A methionine stood at the head of the helix that formed most of this binding site, next to the serine that in acyl carrier proteins bears the phosphopantetheine arm. From there the helix ran through leucine and alanines to a cluster of acidic residues. The target was an acyl carrier protein from Chitinophaga sp., and the binder was a nanobody.

Target sequence: MSDINTFRKNFVGIFPKEPANLTNDTIFRSIPEWDSMAALALIAMLDDEYKIEVEIEELKQANTINELYSFVQSKS

Starting nanobody: QVQLQESGGGLVQAGGSLRLSCAASGGTSSIKAMGWFRQAPGKEREFVAASKVSGDSTYYADSVRGRFTISRDNAKNTVYLEMNSLKPEDTAVYYCAAIRGRPYYILYPSGIDFWGQGTQVTVSS

This is the structural model for those sequences.
Amino acid sequence: MSDINTFRKNFVGIFPKEPANLTNDTIFRSIPEWDSMAALALIAMLDDEYKIEVEIEELKQANTINELYSFVQSKS
Amino acid sequence: QVQLQESGGGLVQAGGSLRLSCAASGGTSSIKAMGWFRQAPGKEREFVAASKVSGDSTYYADSVRGRFTISRDNAKNTVYLEMNSLKPEDTAVYYCAAIRGRPYYILYPSGIDFWGQGTQVTVSS
Repeated sequence: MSDINTFRKNFVGIFPKEPANLTNDTIFRSIPEWDSMAALALIAMLDDEYKIEVEIEELKQANTINELYSFVQSKS
Repeated sequence: QVQLQESGGGLVQAGGSLRLSCAASGGTSSIKAMGWFRQAPGKEREFVAASKVSGDSTYYADSVRGRFTISRDNAKNTVYLEMNSLKPEDTAVYYCAAIRGRPYYILYPSGIDFWGQGTQVTVSS
């Protein structure tokens, strides 16, 4: 399992225009860069980088990078 | 050089079906994902569907989920798009796309390393 700083870089990398000033506690669905493709890109990134297959419904439990990282750790 | 050749486009009535094919040639061992984008007149090129070369992961835009199916023949380095229940809104030039980088970059036009020439799909009402 990579550390949270690496996880945040991978998360930011799902966006074609990278969001600025994200913290691990930012509510990521509220940022202007979040759109319908972002959810799909997140699922694809988790499959590619962390080898977990998740559904959109499972991801709704996590609203911050911290929460998402904890969710991914629970699936490892 | 990787080259992508699409085929299977054409004219079809609403509710009909088409199957698109895209054969990759050249340095195909470097390809990590293949997929399809489309561009309707006056619109931006948009993601349709993609498949990773390794594993079984496939991805679909919400507008086509449940109607389109992407599949892959690794022996032929070919990806297929089976389009069912076609609507006039599906009318577009369909482009095959491939990437060598991280597979999830297939979801964005800016992440694509190789494009096909495009094949026209026209769905009449």

All structures and outcomes here were computed, and no assay tested any of them. Residues are numbered sequentially along each chain, not by an antibody scheme. Every swap was made in the nanobody and compared with the baseline, the best design up to that point.

## Design 1: Leu107→Asp

Leu107, in the nanobody's CDR3 loop, lay against the target's Met37, Leu40 and Ala41. Modelling Leu107→Asp suggested much poorer binding. The complex could no longer be placed reliably, probably because a carboxylate gives up its water on such a nonpolar patch and finds no partner in return. Leucine stayed.

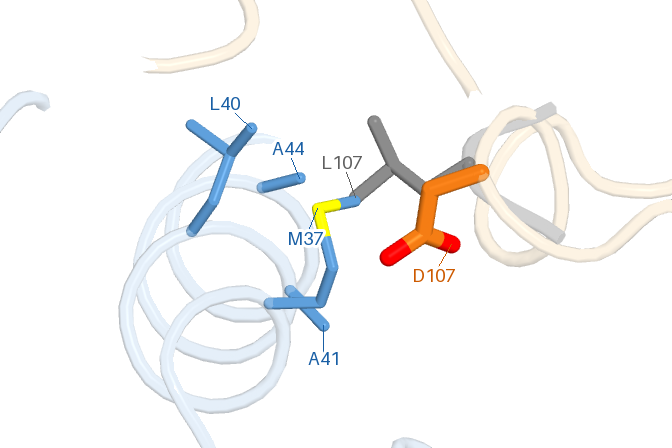
Leu107→Asp laid onto the earlier pose near Met37, Leu40 and Ala41, with the old side chain gray, the new one orange and target residues blue. Throughout, dashed lines are the polar contacts of just the one model drawn; the text goes by what most predictions agree on, which may be fewer bonds.

## Design 2: Tyr104→Phe

Tyr104, also in CDR3, touched the target's Ile14, Ala44, Met45, Asp48 and Glu49. With Tyr104→Phe, predicted affinity was about the same. Phenylalanine kept all those neighbours except Glu49, reached Gly13, and hydrogen-bonded to Asp48 through the backbone. The hydroxyl seemed dispensable, but the baseline stood.

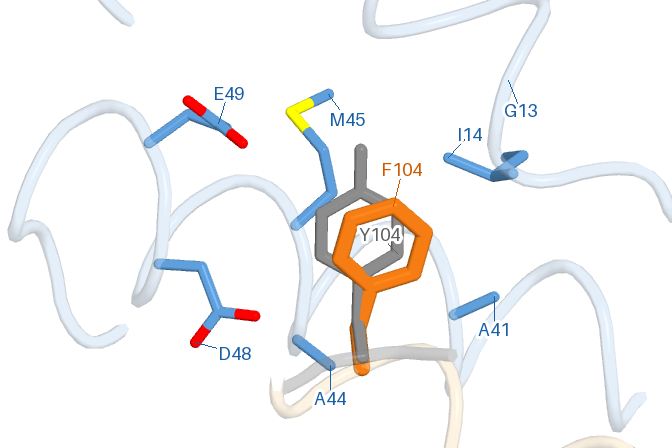
Tyr104→Phe among the target's Gly13, Ile14, Ala44, Met45, Asp48 and Glu49.

## Design 3: Tyr108→Phe

CDR3's Tyr108 hydrogen-bonded to the backbone of the target's Ile14 and rested on Pro16 and Ala41. Judged against the baseline, the Tyr108→Phe variant's modelled hold was neither firmer nor looser. The hydrogen bond disappeared while the ring kept its packing, and the nanobody's Tyr104 gained a backbone hydrogen bond to Asp48. The ring probably mattered more than its hydroxyl. The swap was not kept.

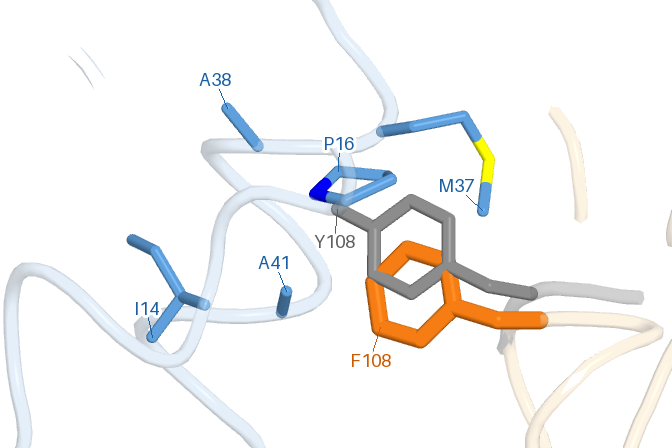
Tyr108→Phe beside the target's Ile14, Pro16 and Ala41.

## Design 4: Val53→Ile

Val53, in CDR2, had no lasting contact with the target. After Val53→Ile, the nanobody was expected to bind much as before. Isoleucine made no steady contact either, so its extra carbon apparently had nothing to cover. Valine remained.

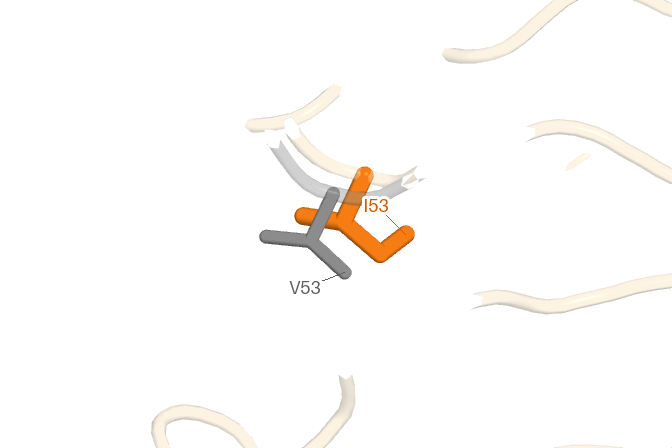
Val53→Ile, with no target residue near enough to draw.

## Design 5: Ser57→Asp + Tyr108→Lys

Ser57 in CDR2 hydrogen-bonded to the target's Asp47, while Tyr108 touched Ile14, Pro16 and Ala41. Modelling the pair suggested poorer binding. No dependable pose emerged. Aspartate may have been repelled by Asp47, and lysine lacked a flat face for Pro16, but the two effects could not be separated. Both swaps were dropped.

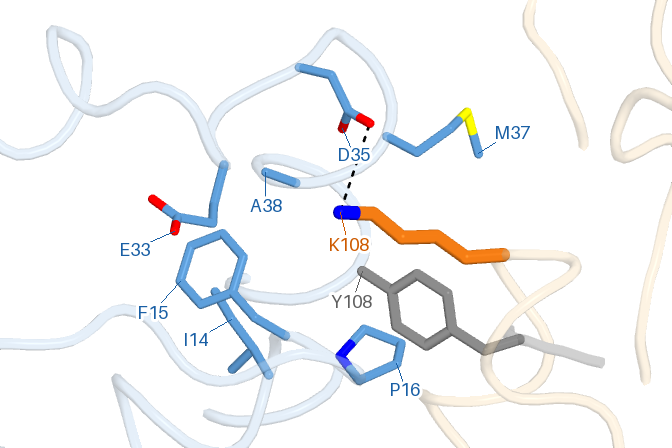
The Tyr108→Lys swap near the target's Ile14, Pro16 and Met37.

## Design 6: Pro103→Ile

Pro103 in CDR3 leaned on the target's Asp48. With Pro103→Ile, predicted affinity improved. Isoleucine kept that contact and added a backbone hydrogen bond to Asp48, while the neighbouring Tyr104 traded its packing on Asp48 for Ala41. Proline has no amide hydrogen and restricts the backbone, so replacing it plausibly allowed both the bond and a better loop fit. This design became the baseline.

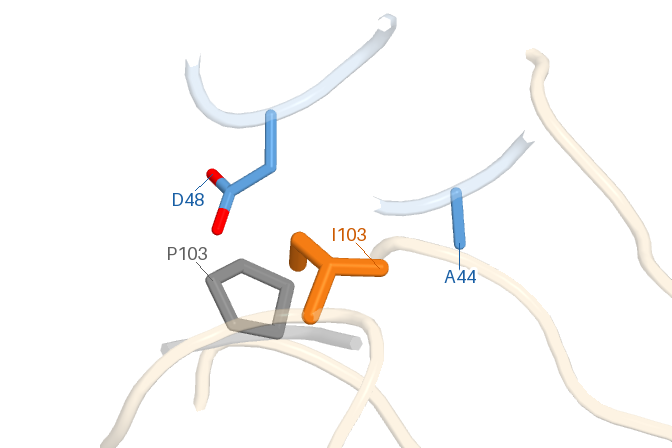
Pro103→Ile beside the target's Ala44 and Asp48.

## Design 7: Ile103→Lys

Ile103 now met the target's Asp48 through both packing and its backbone. Against this baseline, the computed hold of Ile103→Lys was far looser. The pose became uncertain, leaving no contacts to explain the loss. Nearby acids were evidently not enough to make a positive charge welcome, and isoleucine's compact, branched shape may have mattered. Isoleucine stayed.

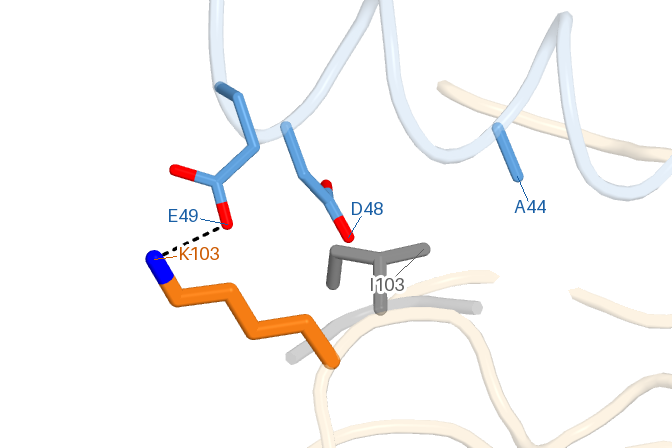
Ile103→Lys near the target's Ala44, Asp48 and Glu49.

## Design 8: Ile103→Pro + Pro109→Glu

This design restored proline at the position facing the target's Asp48 and changed CDR3's Pro109, which had no steady target contact. After Ile103→Pro + Pro109→Glu, the nanobody was predicted to bind more loosely. The backbone bond to Asp48 vanished, and Glu109 found no partner. The nanobody's Arg102 also lost a hydrogen bond to Asn10, and Tyr104 left Ala41. Undoing the earlier gain could account for the result, though Glu109's share was unknown. Neither swap was kept.

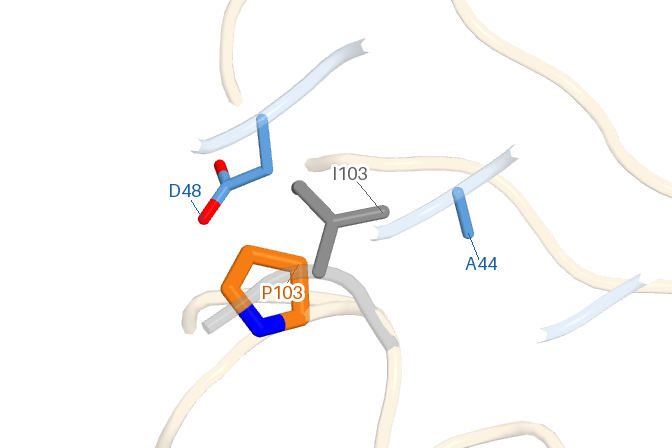
The Ile103→Pro swap beside the target's Ala44 and Asp48.

## Design 9: Ile103→Glu

Here Ile103, with its two contacts to the target's Asp48, gave way to an acid. Modelling Ile103→Glu suggested poorer binding. Glutamate still touched Asp48 but lost the backbone bond, and Tyr104 again left Ala41. The new carboxylate lay close to both Asp47 and Asp48, making repulsion a likely contributor. The baseline was unchanged.

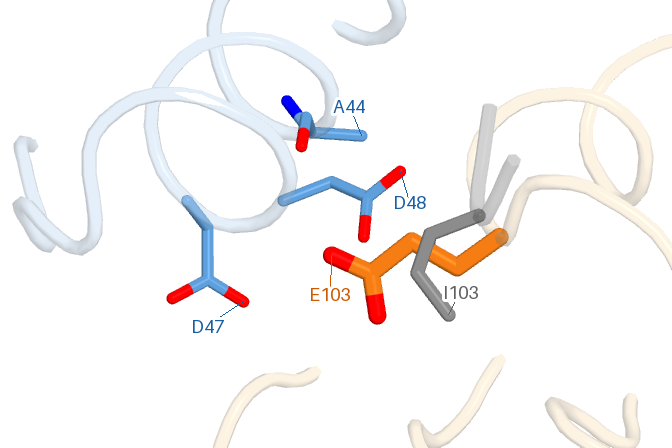
Ile103→Glu near the target's Ala44, Asp47 and Asp48.

## Design 10: Leu107→Tyr

Leu107 still covered the target's Met37, Leu40 and Ala41. With Leu107→Tyr, predicted affinity fell sharply. Tyrosine touched the same residues, but the nanobody's framework residue Phe47 lost Leu40, Arg102 lost its bond to Asn10, and Ile103 lost its backbone bond to Asp48. The larger ring probably pushed the surrounding interface out of register. Taken with the aspartate result, this suggested that size mattered here as well as nonpolar character. Leucine was retained.

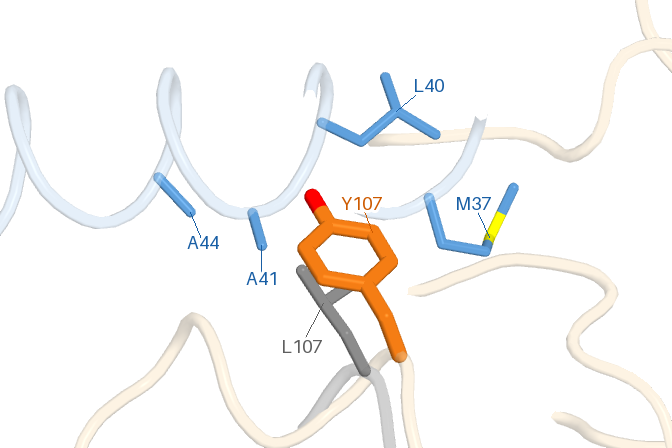
Leu107→Tyr against the target's Met37, Leu40 and Ala41.

## Design 11: Tyr59→Asp + Tyr104→Met

Tyr59 in CDR2 rested on the target's Ala44 and hydrogen-bonded to Asp47, while Tyr104 covered Ile14, Ala41, Ala44 and Met45. Compared with the baseline, the double variant's modelled hold was far looser. It had no reliable pose. Two rings had gone at once and a negative charge had been introduced near Asp47, so neither swap could be blamed alone. Both were discarded.

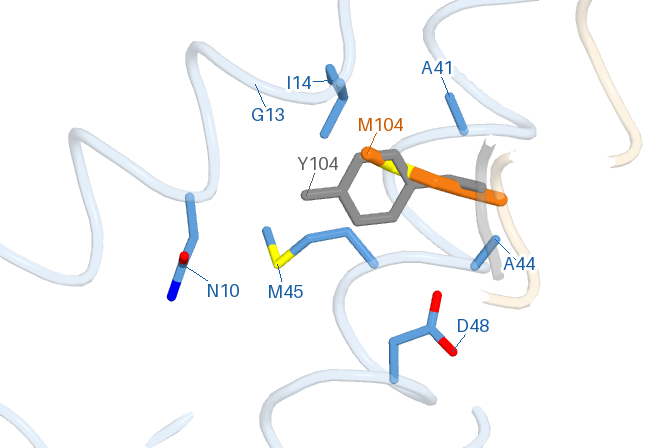
The Tyr104→Met swap among the target's Ile14, Ala41, Ala44 and Met45.

## Design 12: Tyr108→Met

In this baseline, Tyr108 bonded to the backbone of the target's Ile14 and touched Pro16, Met37 and Ala41. After Tyr108→Met, the nanobody was expected to bind more loosely. Methionine kept only Pro16, while Arg102 lost Asn10 and Tyr104 lost Ala41. Since phenylalanine had been tolerated, the missing ring was a likelier cause than the missing hydroxyl. Tyrosine stayed.

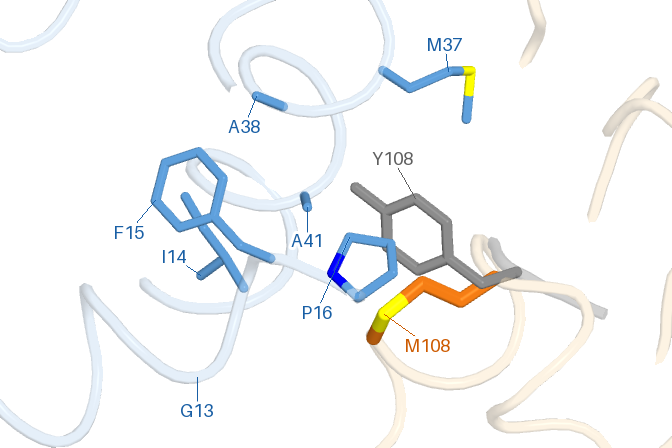
Tyr108→Met near the target's Ile14, Pro16, Met37 and Ala41.

## Design 13: Tyr104→Arg

Tyr104 lay on the target's Ile14, Ala41, Ala44 and Met45, at the border with the acidic cluster. Modelling Tyr104→Arg suggested better binding. Arginine gave up that packing but formed salt bridges with Asp48 and Glu49 and a backbone hydrogen bond to Asp48.

The rest of the interface adjusted. The nanobody's Lys52 gained a salt bridge to Glu53, Tyr59 reached Ile43, and Arg102 settled on Asp48. Ser57 and Tyr59 lost their hydrogen bonds to Asp47, and Arg102 lost its bond to Asn10. Pairing with two carboxylates, which neither aromatic residue could do, probably outweighed the losses. The swap joined Ile103 in the baseline.

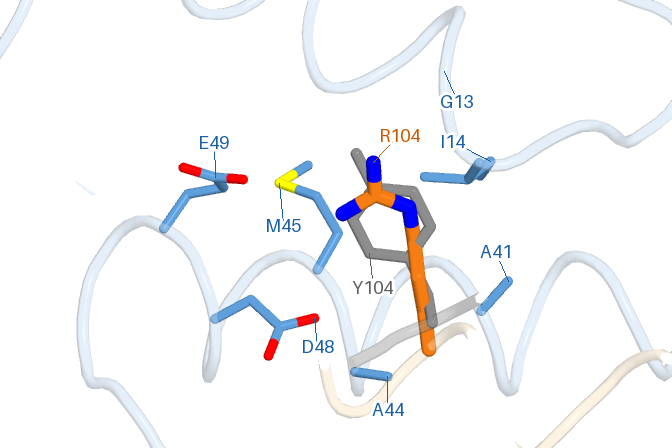
Tyr104→Arg among the target's Ile14, Ala44, Met45, Asp48 and Glu49.

## Design 14: Ile103→Arg

Ile103 now touched the target's Ala44 and Asp48 and kept its backbone bond to Asp48. With Ile103→Arg, predicted affinity dropped steeply. Arginine exchanged those contacts for packing and a salt bridge with Glu49. The nanobody's Lys52 shifted toward Asp48 and lost Glu53, and Tyr59 left Leu40, although it and Ser57 regained their bonds to Asp47. A new salt bridge apparently could not repay the disturbed fit. Like lysine and glutamate, arginine fared worse here than isoleucine, which stayed.

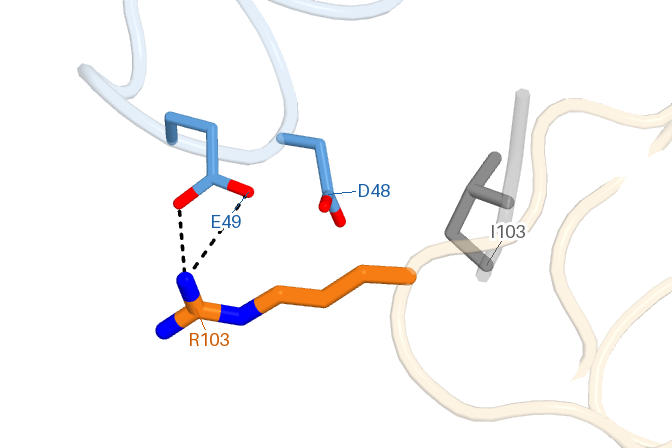
Ile103→Arg near the target's Asp48 and Glu49, with the old binder laid onto the new pose.

## Design 15: Val53→Trp

Val53 in CDR2 still stood clear of the target. Relative to the baseline, the computed hold of Val53→Trp was essentially unchanged. Even tryptophan made no steady contact, and Ile103 merely shifted from the target's Ala44 to Asp47. Position 53 seemed to lie outside the interface, and valine was kept.

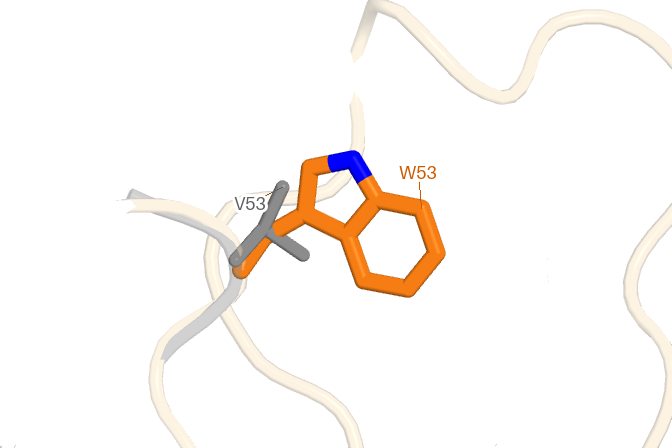
Val53→Trp, with no target residue close enough to show.

## Design 16: Ile99→Val + Gly111→Arg

Ile99 and Gly111 both lay in CDR3 without lasting target contacts. After Ile99→Val + Gly111→Arg, the nanobody was predicted to bind more tightly. Neither new residue touched the target steadily, but Arg102 gained packing on Glu49, Arg104 gained Ala44, and Ile103 moved from Ala44 to Asp47. These shifts did not clearly explain the gain. A change in loop shape or longer-range attraction to the acidic target was possible, and neither swap could be credited alone. Both were carried forward.

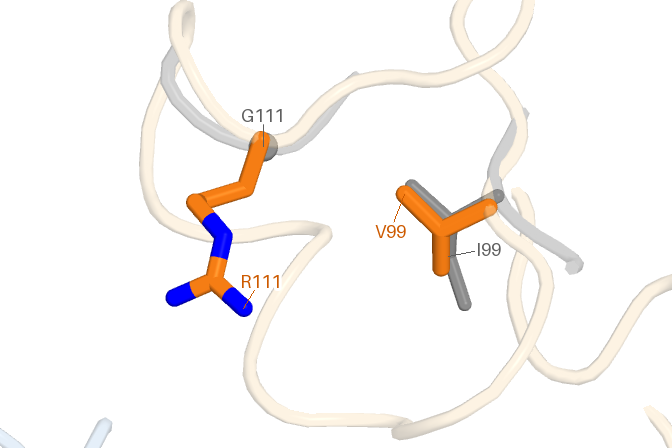
Ile99→Val + Gly111→Arg, with no target residue within drawing range.

## What the target favored

The best design carried Ile99→Val + Pro103→Ile + Tyr104→Arg + Gly111→Arg. It had a confidently modelled interface and was predicted to bind far better than the starting nanobody.

Final nanobody: QVQLQESGGGLVQAGGSLRLSCAASGGTSSIKAMGWFRQAPGKEREFVAASKVSGDSTYYADSVRGRFTISRDNAKNTVYLEMNSLKPEDTAVYYCAAVRGRIRYILYPSRIDFWGQGTQVTVSS

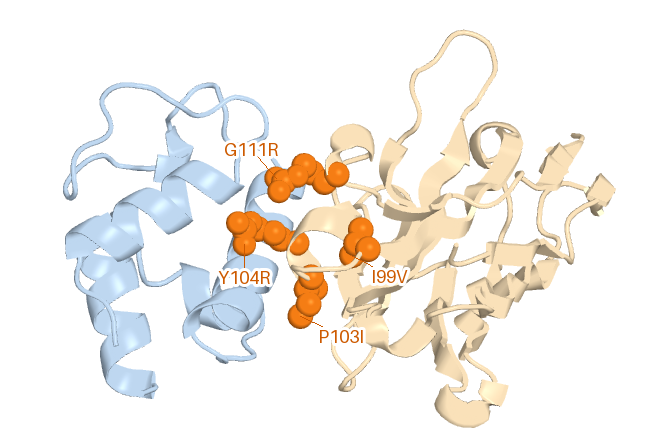
The final complex, with the target pale blue, the nanobody pale orange and the side chains changed from the start as orange spheres.

On the nonpolar part of the target, the predictions favored close-fitting hydrophobic side chains. The nanobody's Leu107 covered Met37, Leu40 and Ala41, and an aromatic ring at 108, tyrosine or phenylalanine, suited Pro16 and Ala41. The nanobody's Phe47 lay on Met37 and Leu40, and Tyr59 on Leu40, Ile43 and Ala44, though neither was varied alone.

At the acidic end, the predictions favored positive charge in particular places. The nanobody's Arg104 paired with Asp48 and Glu49, alongside the unvaried Arg102 on Glu49 and Lys52 on Asp47 and Glu53. Between the two arginines, position 103 did best with an uncharged isoleucine and a backbone able to bond to Asp48. Added bulk at 53 brought nothing. The changes to avoid, by these predictions, were an acid or a large ring at 107, loss of the ring at 108, and a charge of either sign at 103.